The target is a BolA family transcriptional regulator from Gammaproteobacteria, and the binder is a nanobody. Every structure and outcome here comes from computer prediction, with no experiment behind it.

Target sequence: MDPQQIEAILNDNLPLSFVKADGDGSHFQVIAVGDCFDGVSRIKKQKMIYGPLQEHISSGALHALTIKTFTEAQWQKDKKLMFPDLG

Starting nanobody: QVQLQESGGGLVQAGDSLRLSCAASGRTSSIDTMGWFRQAPGKEREFVAASGFLTFYADSVKGRFTISRNNAKNTVYLQMNSLKPEDTAVYYCVASETTFFNSPDNPEEYPYWGQGTQVTVSS

A model of the two together, with the target as the first chain:
Amino acid sequence: MDPQQIEAILNDNLPLSFVKADGDGSHFQVIAVGDCFDGVSRIKKQKMIYGPLQEHISSGALHALTIKTFTEAQWQKDKKLMFPDLG
Amino acid sequence: QVQLQESGGGLVQAGDSLRLSCAASGRTSSIDTMGWFRQAPGKEREFVAASGFLTFYADSVKGRFTISRNNAKNTVYLQMNSLKPEDTAVYYCVASETTFFNSPDNPEEYPYWGQGTQVTVSS
């Protein structure tokens, strides 16, 4: 499984304004931005992201994932401080 | 920076129970997984259990040990029942920001480690 597959799956299943995945084939890091996360609990955010990925989790193609979610407002406020290399 | 502080270790007899606790402090909001490793003298660190999105146990402790967590207190617990002399080790609390979907049994999976607490099980 590669990062571009993760990005495609999340974009197809969630109303995201931005998604970026990186990884080495085993461990992946994901940034997901969208107002669908506004007011949503941590547990519900996990279900929203892991649900679309469930087939790959069950098959063992996805071992480990680090996820950061943002609303659009949070992203505009935090992106330069937290992720200075992202455009 | 995350700091982990274990407590609850001690000397017990075979067949006894013991409960370990580990409190996380510092920048804990990003921690997803907390768990336990152990190391007996002269041996490599061995995975015991992890609690996060999923819960994992080493085969050697399944059915005897239970991991649990109080997220409001950033605290993980290890209930150890039916202890055996083979369970004698230093027990380390571990933490990671990573969500694991398969057993996270490699020590390199965890950037944060406690100082360890000794558990000694005599026959």
């Amino acid at each position: 499984m590669d990062p571009q597959q993760i990005e495609a799956i999340l974009n197809d299943n969630l109303p995201l304004s931005f998604v970026k995945a990186d990884g080495d084939g085993s461990h992946f890091q994901v940034i997901a931005v969208g107002d669908c996360f506004d007011g949503v609990s941590r547990i519900k955010k996990q279900k929203m992201i892991y649900g679309p990925l469930q087939e790959h989790i069950s098959s063992g193609a996805l071992h480990a994932l680090t996820i950061k979610t943002f609303t659009e407002a949070q992203w505009q406020k935090d992106k330069k401080l937290m992720f200075p290399d992202l455009g | 920076q995350v700091q982990l502080q274990e407590s609850g270790g001690g000397l017990v007899q075979a067949g006894d129970s013991l409960r370990l606790s580990c409190a996380a402090s510092g920048r804990t909001s990003s921690i997803d997984t907390m768990g336990w490793f152990r190391q007996a003298p002269g041996k490599e660190r061995e995975f015991v259990a992890a609690s996060g999105f999923l819960t994992f146990y080493a085969d050697s402790v399944k059915g005897r040990f239970t991991i649990s967590r109080n997220n409001a207190k950033n605290t993980v617990y290890l209930q150890m029942n039916s202890l055996k002399p083979e369970d004698t080790a230093v027990y380390y609390c571990v933490a990671s920001e990573t969500t694991f979907f398969n057993s996270p049994d490699n020590p390199e999976e965890y950037p944060y480690w406690g100082q360890g607490t000794q558990v000694t099980v005599s026959s």

Residues are numbered sequentially along each chain, not by an antibody scheme. In the starting model, the binder's CDR3 runs along the target strand carrying A64, L65 and T66 and reaches the loop residue H63. CDR1 and CDR2 meet the helical residues R42, Q46 and Y50. Each design is made from, and compared with, the best so far, called the reference.

Is F101→N likely to make the binder stickier toward the target?

Result: No, likely less sticky. The binder's F101, in CDR3, rests against the target's Y50, I57, L62, H63 and L65, and its backbone hydrogen-bonds to that of H63. With asparagine, the model cannot place the binder reliably. A small polar amide is presumably a poor substitute for a ring on this largely hydrophobic patch. The starting design remains the reference.

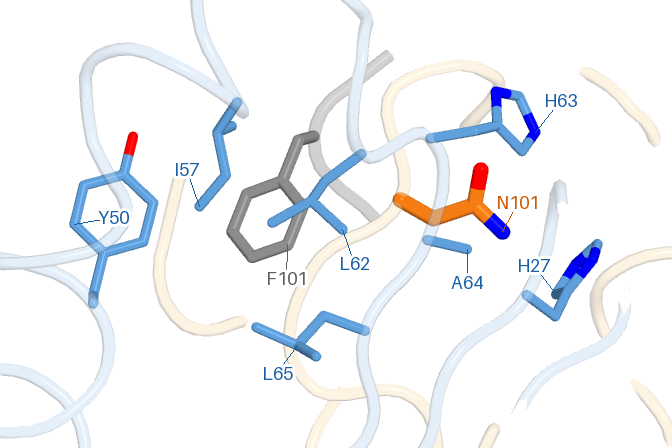
F101→N beside the target's Y50, I57, L62, H63 and L65, with the old side chain gray, the new one orange and target residues blue. Throughout, dashed lines are the polar contacts of just the one model drawn; the text goes by what most predictions agree on, which may be fewer bonds.

How do S29→A, F53→T and F101→L together look for binding?

Result: Very poor; predicted binding deteriorates sharply. The binder's S29, in CDR1, only grazes the target's R42, while F53, in CDR2, leans on the target's Q46 and Y50. Replacing F53 and F101 removes aromatic surface from both places, a plausible cause, but no dependable pose emerges and the blame cannot be divided. None of these mutations is kept.

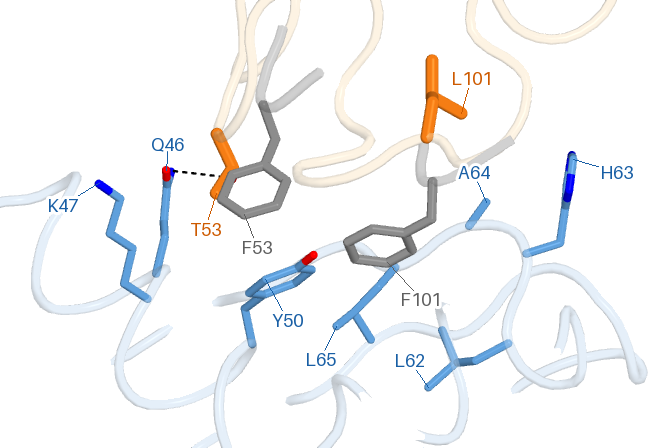
F101→L and F53→T near the target's Q46, Y50, L62, H63 and L65.

Tighter or looser binding after N102→G?

Result: Neither, really, in the prediction. The binder's N102, in CDR3, lies against the target's H63, which glycine hardly reaches. That side-chain contact seems to contribute little in this setting. The reference is unchanged.

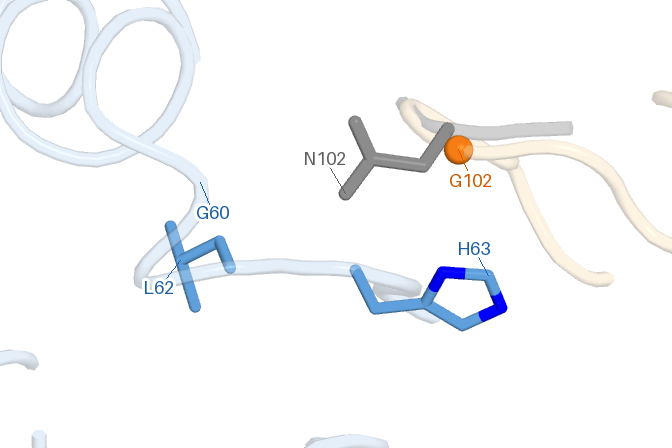
N102→G beside the target's G60, L62 and H63.

Does F101→R favour or disfavour binding to the target?

Result: It strongly disfavours predicted binding. Arginine is long enough to span the space the binder's phenylalanine fills, yet the complex no longer takes a trustworthy shape. Burying a charge against the target's I57, L62 and L65 is probably costly, so size alone is not enough. F101 stays.

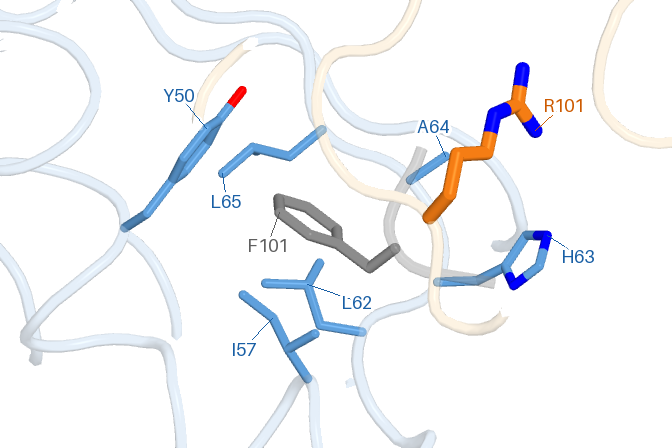
F101→R among the target's Y50, I57, L62, H63 and L65.

Would F53→Y likely compromise the binder's hold on the target?

Result: Unlikely; the hold would probably tighten. The tyrosine keeps the contact with the target's Y50 but gives up Q46, and the binder's F100 now also touches the target's H63. The added hydroxyl may suit a partly exposed position, but it shows no hydrogen bond, so the contacts do not fully explain the gain. This design becomes the reference.

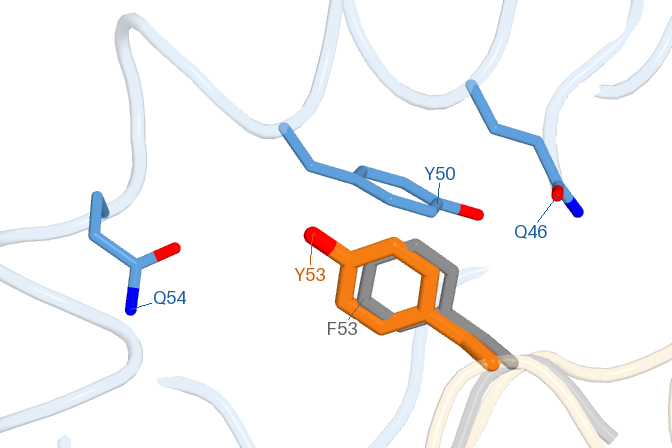
F53→Y beside the target's Q46, Y50 and Q54.

What does N102→R do to the interaction with the target?

Result: Nothing notable; the modelled interaction holds. Arginine stays against the target's H63, hydrogen-bonds to it, and reaches the backbone of G60. The binder's I31 also gains a backbone hydrogen bond to the target's R42. However, the binder's F100 and E109 lose their contacts with H63, so gains and losses may cancel. The reference keeps N102.

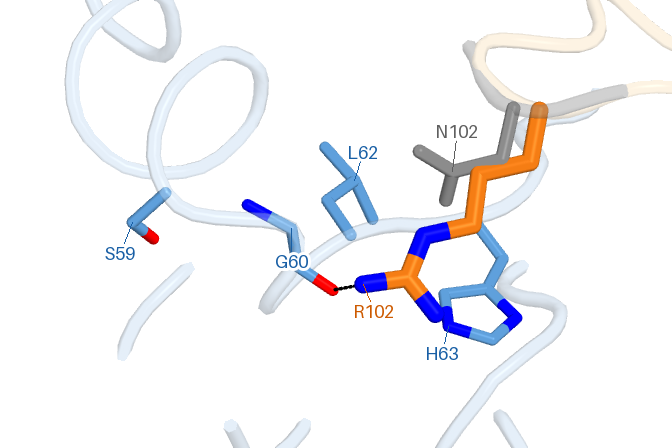
N102→R near the target's G60, L62 and H63.

Are T98→R, F101→L and S103→N likely to make the binder stickier?

Result: No, likely far less sticky. All lie in CDR3, where T98 sits on the target's A64 and hydrogen-bonds to T66, and S103 only brushes the target's H63. The new pose is too uncertain to read. Arginine might crowd the strand, and leucine might underfill the place of the F101 ring, but neither is tested alone. The set is dropped.

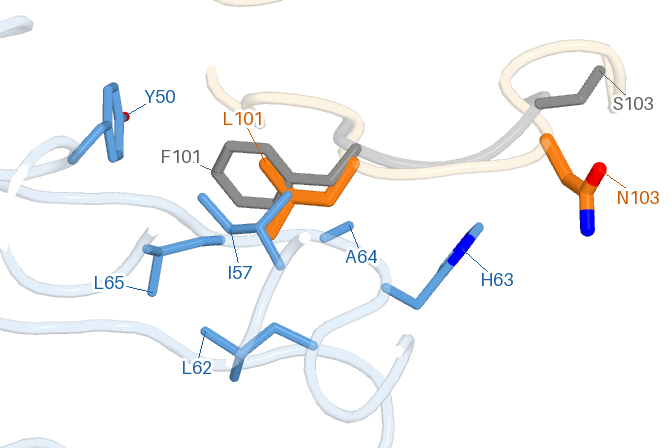
F101→L and S103→N near the target's Y50, I57, L62, H63 and L65.

How does E109→A look for binding?

Result: Poor; predicted binding deteriorates. The binder's E109, late in CDR3, hydrogen-bonds to the target's H27 and H63, whereas alanine makes no lasting contact. Nearby, the binder's N102 gains a backbone hydrogen bond with H63 and F100 slips off that residue. Position 109 appears to need enough length and polarity to engage the target. E109 is retained.

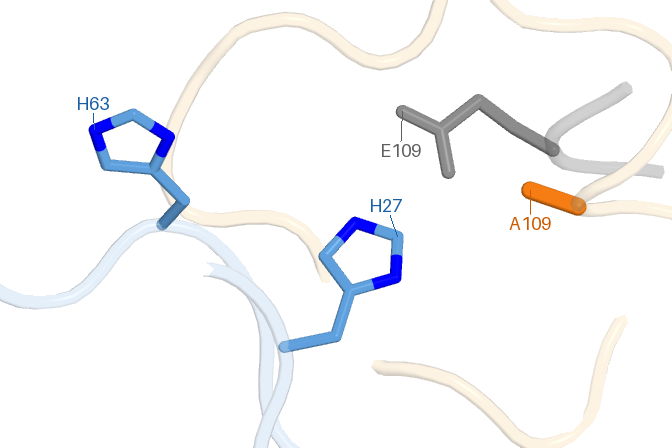
E109→A opposite the target's H27 and H63.

Tighter or looser binding after S29→N, I31→V and Y53→E?

Result: Looser, by prediction. In CDR1, N29 and V31 form backbone hydrogen bonds to the target's R42, which their predecessors only skim in the reference. E53 still touches the target's Y50, but with a flexible, charged side chain in place of a ring. That exchange may outweigh the new bonds, though the combined mutations leave the cause open. The reference stands.

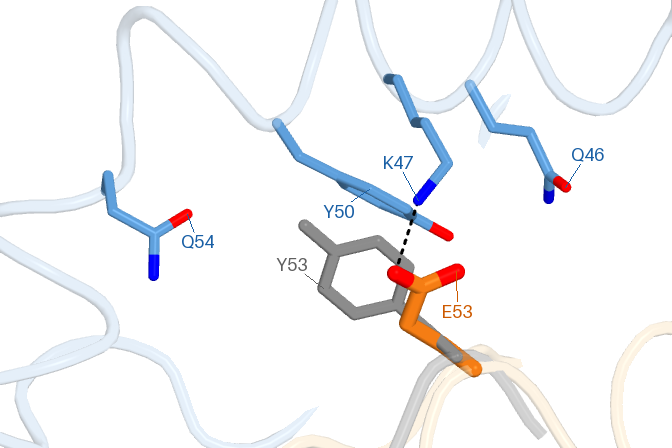
Y53→E beside the target's Q46, K47, Y50 and Q54.

Do S29→Y, D32→N and F101→I favour or disfavour binding?

Result: They strongly disfavour it in the model, which finds no convincing arrangement. Y29 adds bulk near the target's R42. N32 removes the charge from a CDR1 aspartate that hydrogen-bonds to the target's Q46. I101 is hydrophobic, but branched and smaller than phenylalanine. Losing that ring fits the earlier setbacks, although the other mutations may contribute. None is carried forward.

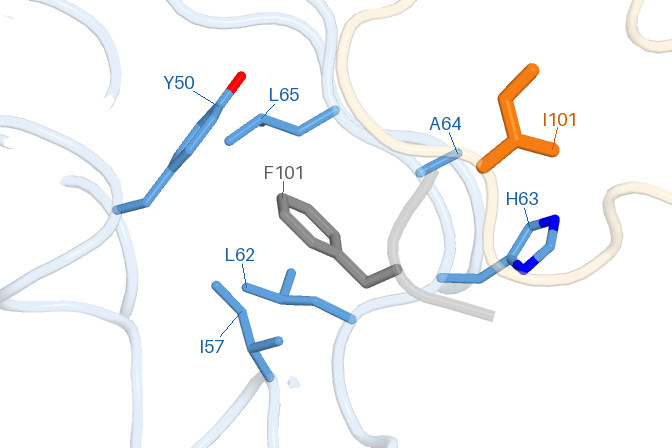
F101→I, laid onto the reference pose, among the target's Y50, I57, L62, H63 and L65.

Would S29→G, T99→I and E109→R likely compromise the binder's hold?

Result: Unlikely; the hold would probably tighten greatly. G29 makes a backbone hydrogen bond to the target's R42. In CDR3, I99 gives up threonine's hydrogen bond and packing with the target's Y50 and settles against Q46, keeping the backbone pairing with L65. R109 no longer bonds to the target's H63, but it hydrogen-bonds to H27, lies against it, and forms a salt bridge with D24. The binder's N102 also gains backbone pairing with H63, while F100 leaves that residue.

Glycine's flexibility, isoleucine's nonpolar bulk and arginine's reach could each help, and none can be credited separately. All three pass into the new reference.

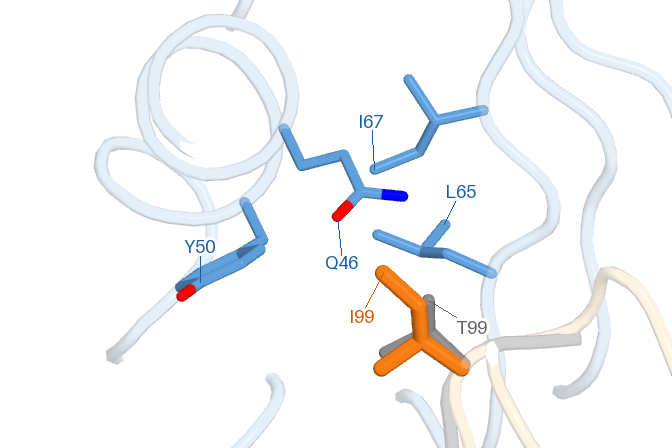
T99→I beside the target's Q46, Y50, L65 and I67.

What does F101→N do to the interaction in this new setting?

Result: It greatly loosens the predicted interaction. The binder's F101 now touches the target's A64 as well as its earlier partners, and with asparagine the binder again has no reliable placement. The improved surroundings apparently cannot make up for leaving this hydrophobic patch unfilled. F101 stays.

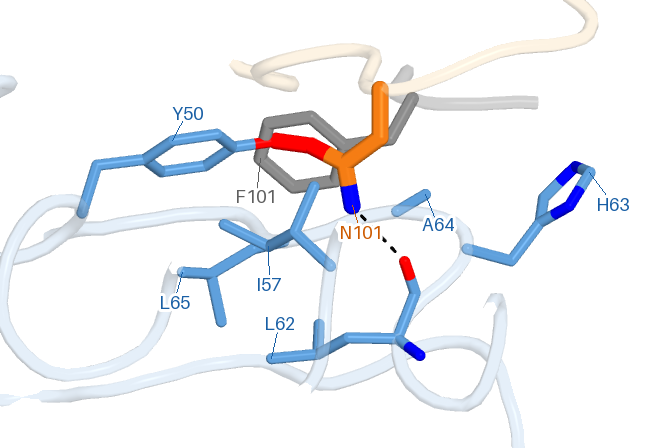
F101→N among the target's Y50, I57, L62, H63, A64 and L65.

Is N102→R likely to make this reference stickier?

Result: No, likely much less sticky. The binder's N102 now holds the target's H63 through backbone pairing, a further hydrogen bond and packing. With arginine, the pose becomes uncertain. The same mutation is neutral in the earlier setting, so the loop may now fit H63 too closely to admit a long side chain. N102 is kept.

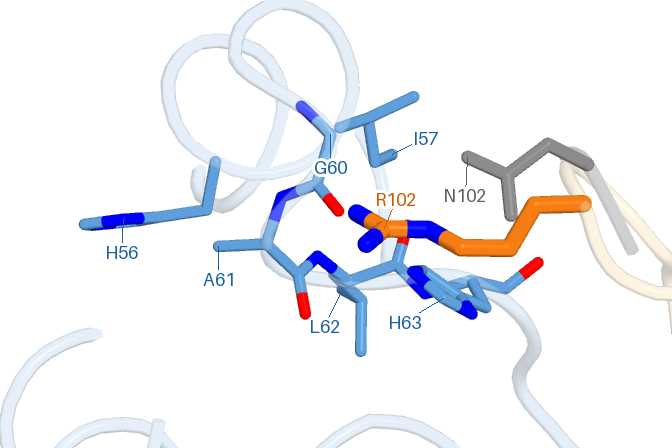
N102→R, laid onto the reference pose, near the target's G60, A61, L62 and H63.

How do Y53→F, F100→W and N102→R look for binding?

Result: Very poor; predicted binding falls steeply, with no credible pose. The binder loses the hydroxyl from the ring facing the target's Y50 and gains a larger ring over the target's A64. Since N102→R alone already causes a large drop, we learn little about either aromatic mutation. The reference stands.

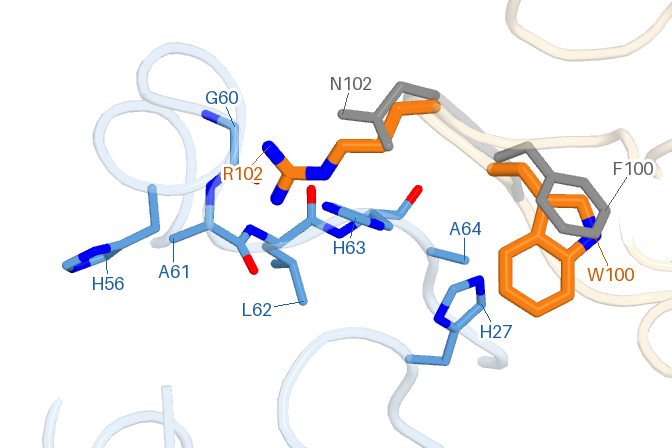
N102→R and F100→W, laid onto the reference pose, near the target's H27, G60, H63 and A64.

Tighter or looser binding after S30→F?

Result: Neither, as modelled. This CDR1 position hydrogen-bonds to the target's R42 through its backbone, which phenylalanine does just as serine does. That probably explains why so large a change is tolerated. The binder's I99 picks up contact with the target's Y50, to no clear benefit. S30 remains.

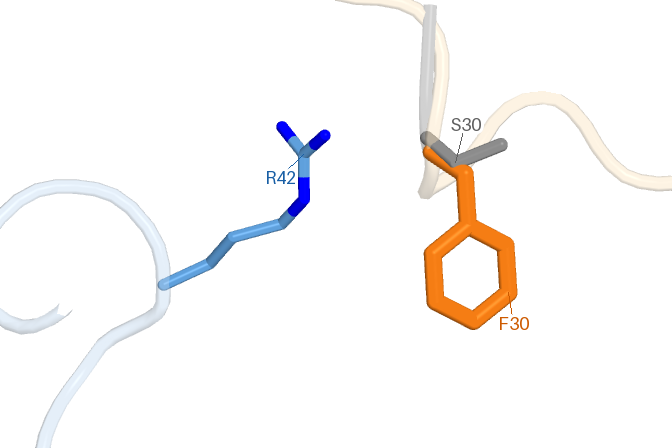
S30→F beside the target's R42.

Does R109→Y favour or disfavour binding?

Result: It is predicted to do neither. Tyrosine loses the salt bridge with the target's D24 but still hydrogen-bonds to H27 and rests against it. Together with the decline seen for alanine, this suggests that engaging H27 matters more than carrying a particular charge. R109 stays.

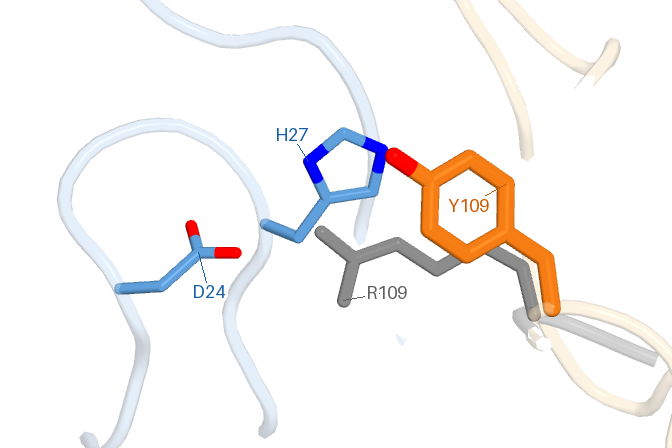
R109→Y near the target's D24 and H27.

The best design overall carries S29→G, F53→Y, T99→I and E109→R. Its predicted binding is far better than that of the start, with moderate confidence in the modelled interface.

Final nanobody: QVQLQESGGGLVQAGDSLRLSCAASGRTGSIDTMGWFRQAPGKEREFVAASGYLTFYADSVKGRFTISRNNAKNTVYLQMNSLKPEDTAVYYCVASETIFFNSPDNPERYPYWGQGTQVTVSS

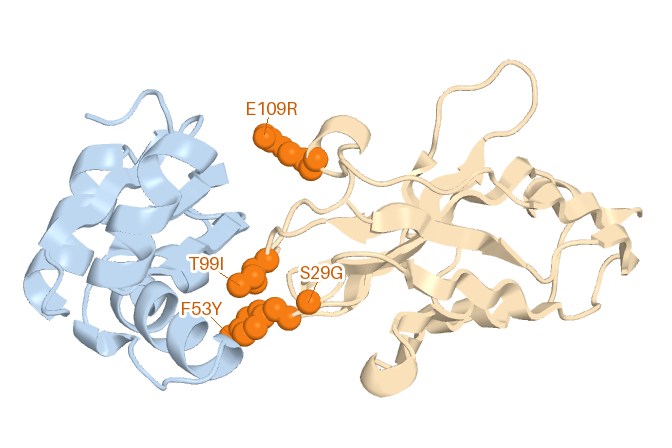
The whole final complex, with the target pale blue, the binder pale orange and side chains that differ from the start as orange spheres.

What, then, does this target want? Above all, the predictions favour phenylalanine at binder position 101, covering the patch around the target's Y50, I57, L62 and L65. Around it, CDR3 pairs its backbone with the target's H63 and L65, while the binder's T98 bonds to T66, I99 rests on Q46 and E97 forms a salt bridge with K68. The predictions also favour tyrosine at 53 against the target's Y50, and a long, hydrogen-bonding side chain such as arginine or tyrosine at 109 to meet H27. CDR1 holds the target's R42 through its backbone and the binder's D32, with latitude in the side chain at 30.

They argue against polar or charged residues at 101, and every combination placing leucine or isoleucine there also fares badly. They likewise discourage trimming 109 to alanine, or putting arginine at 102 once that asparagine is closely fitted to the target's H63.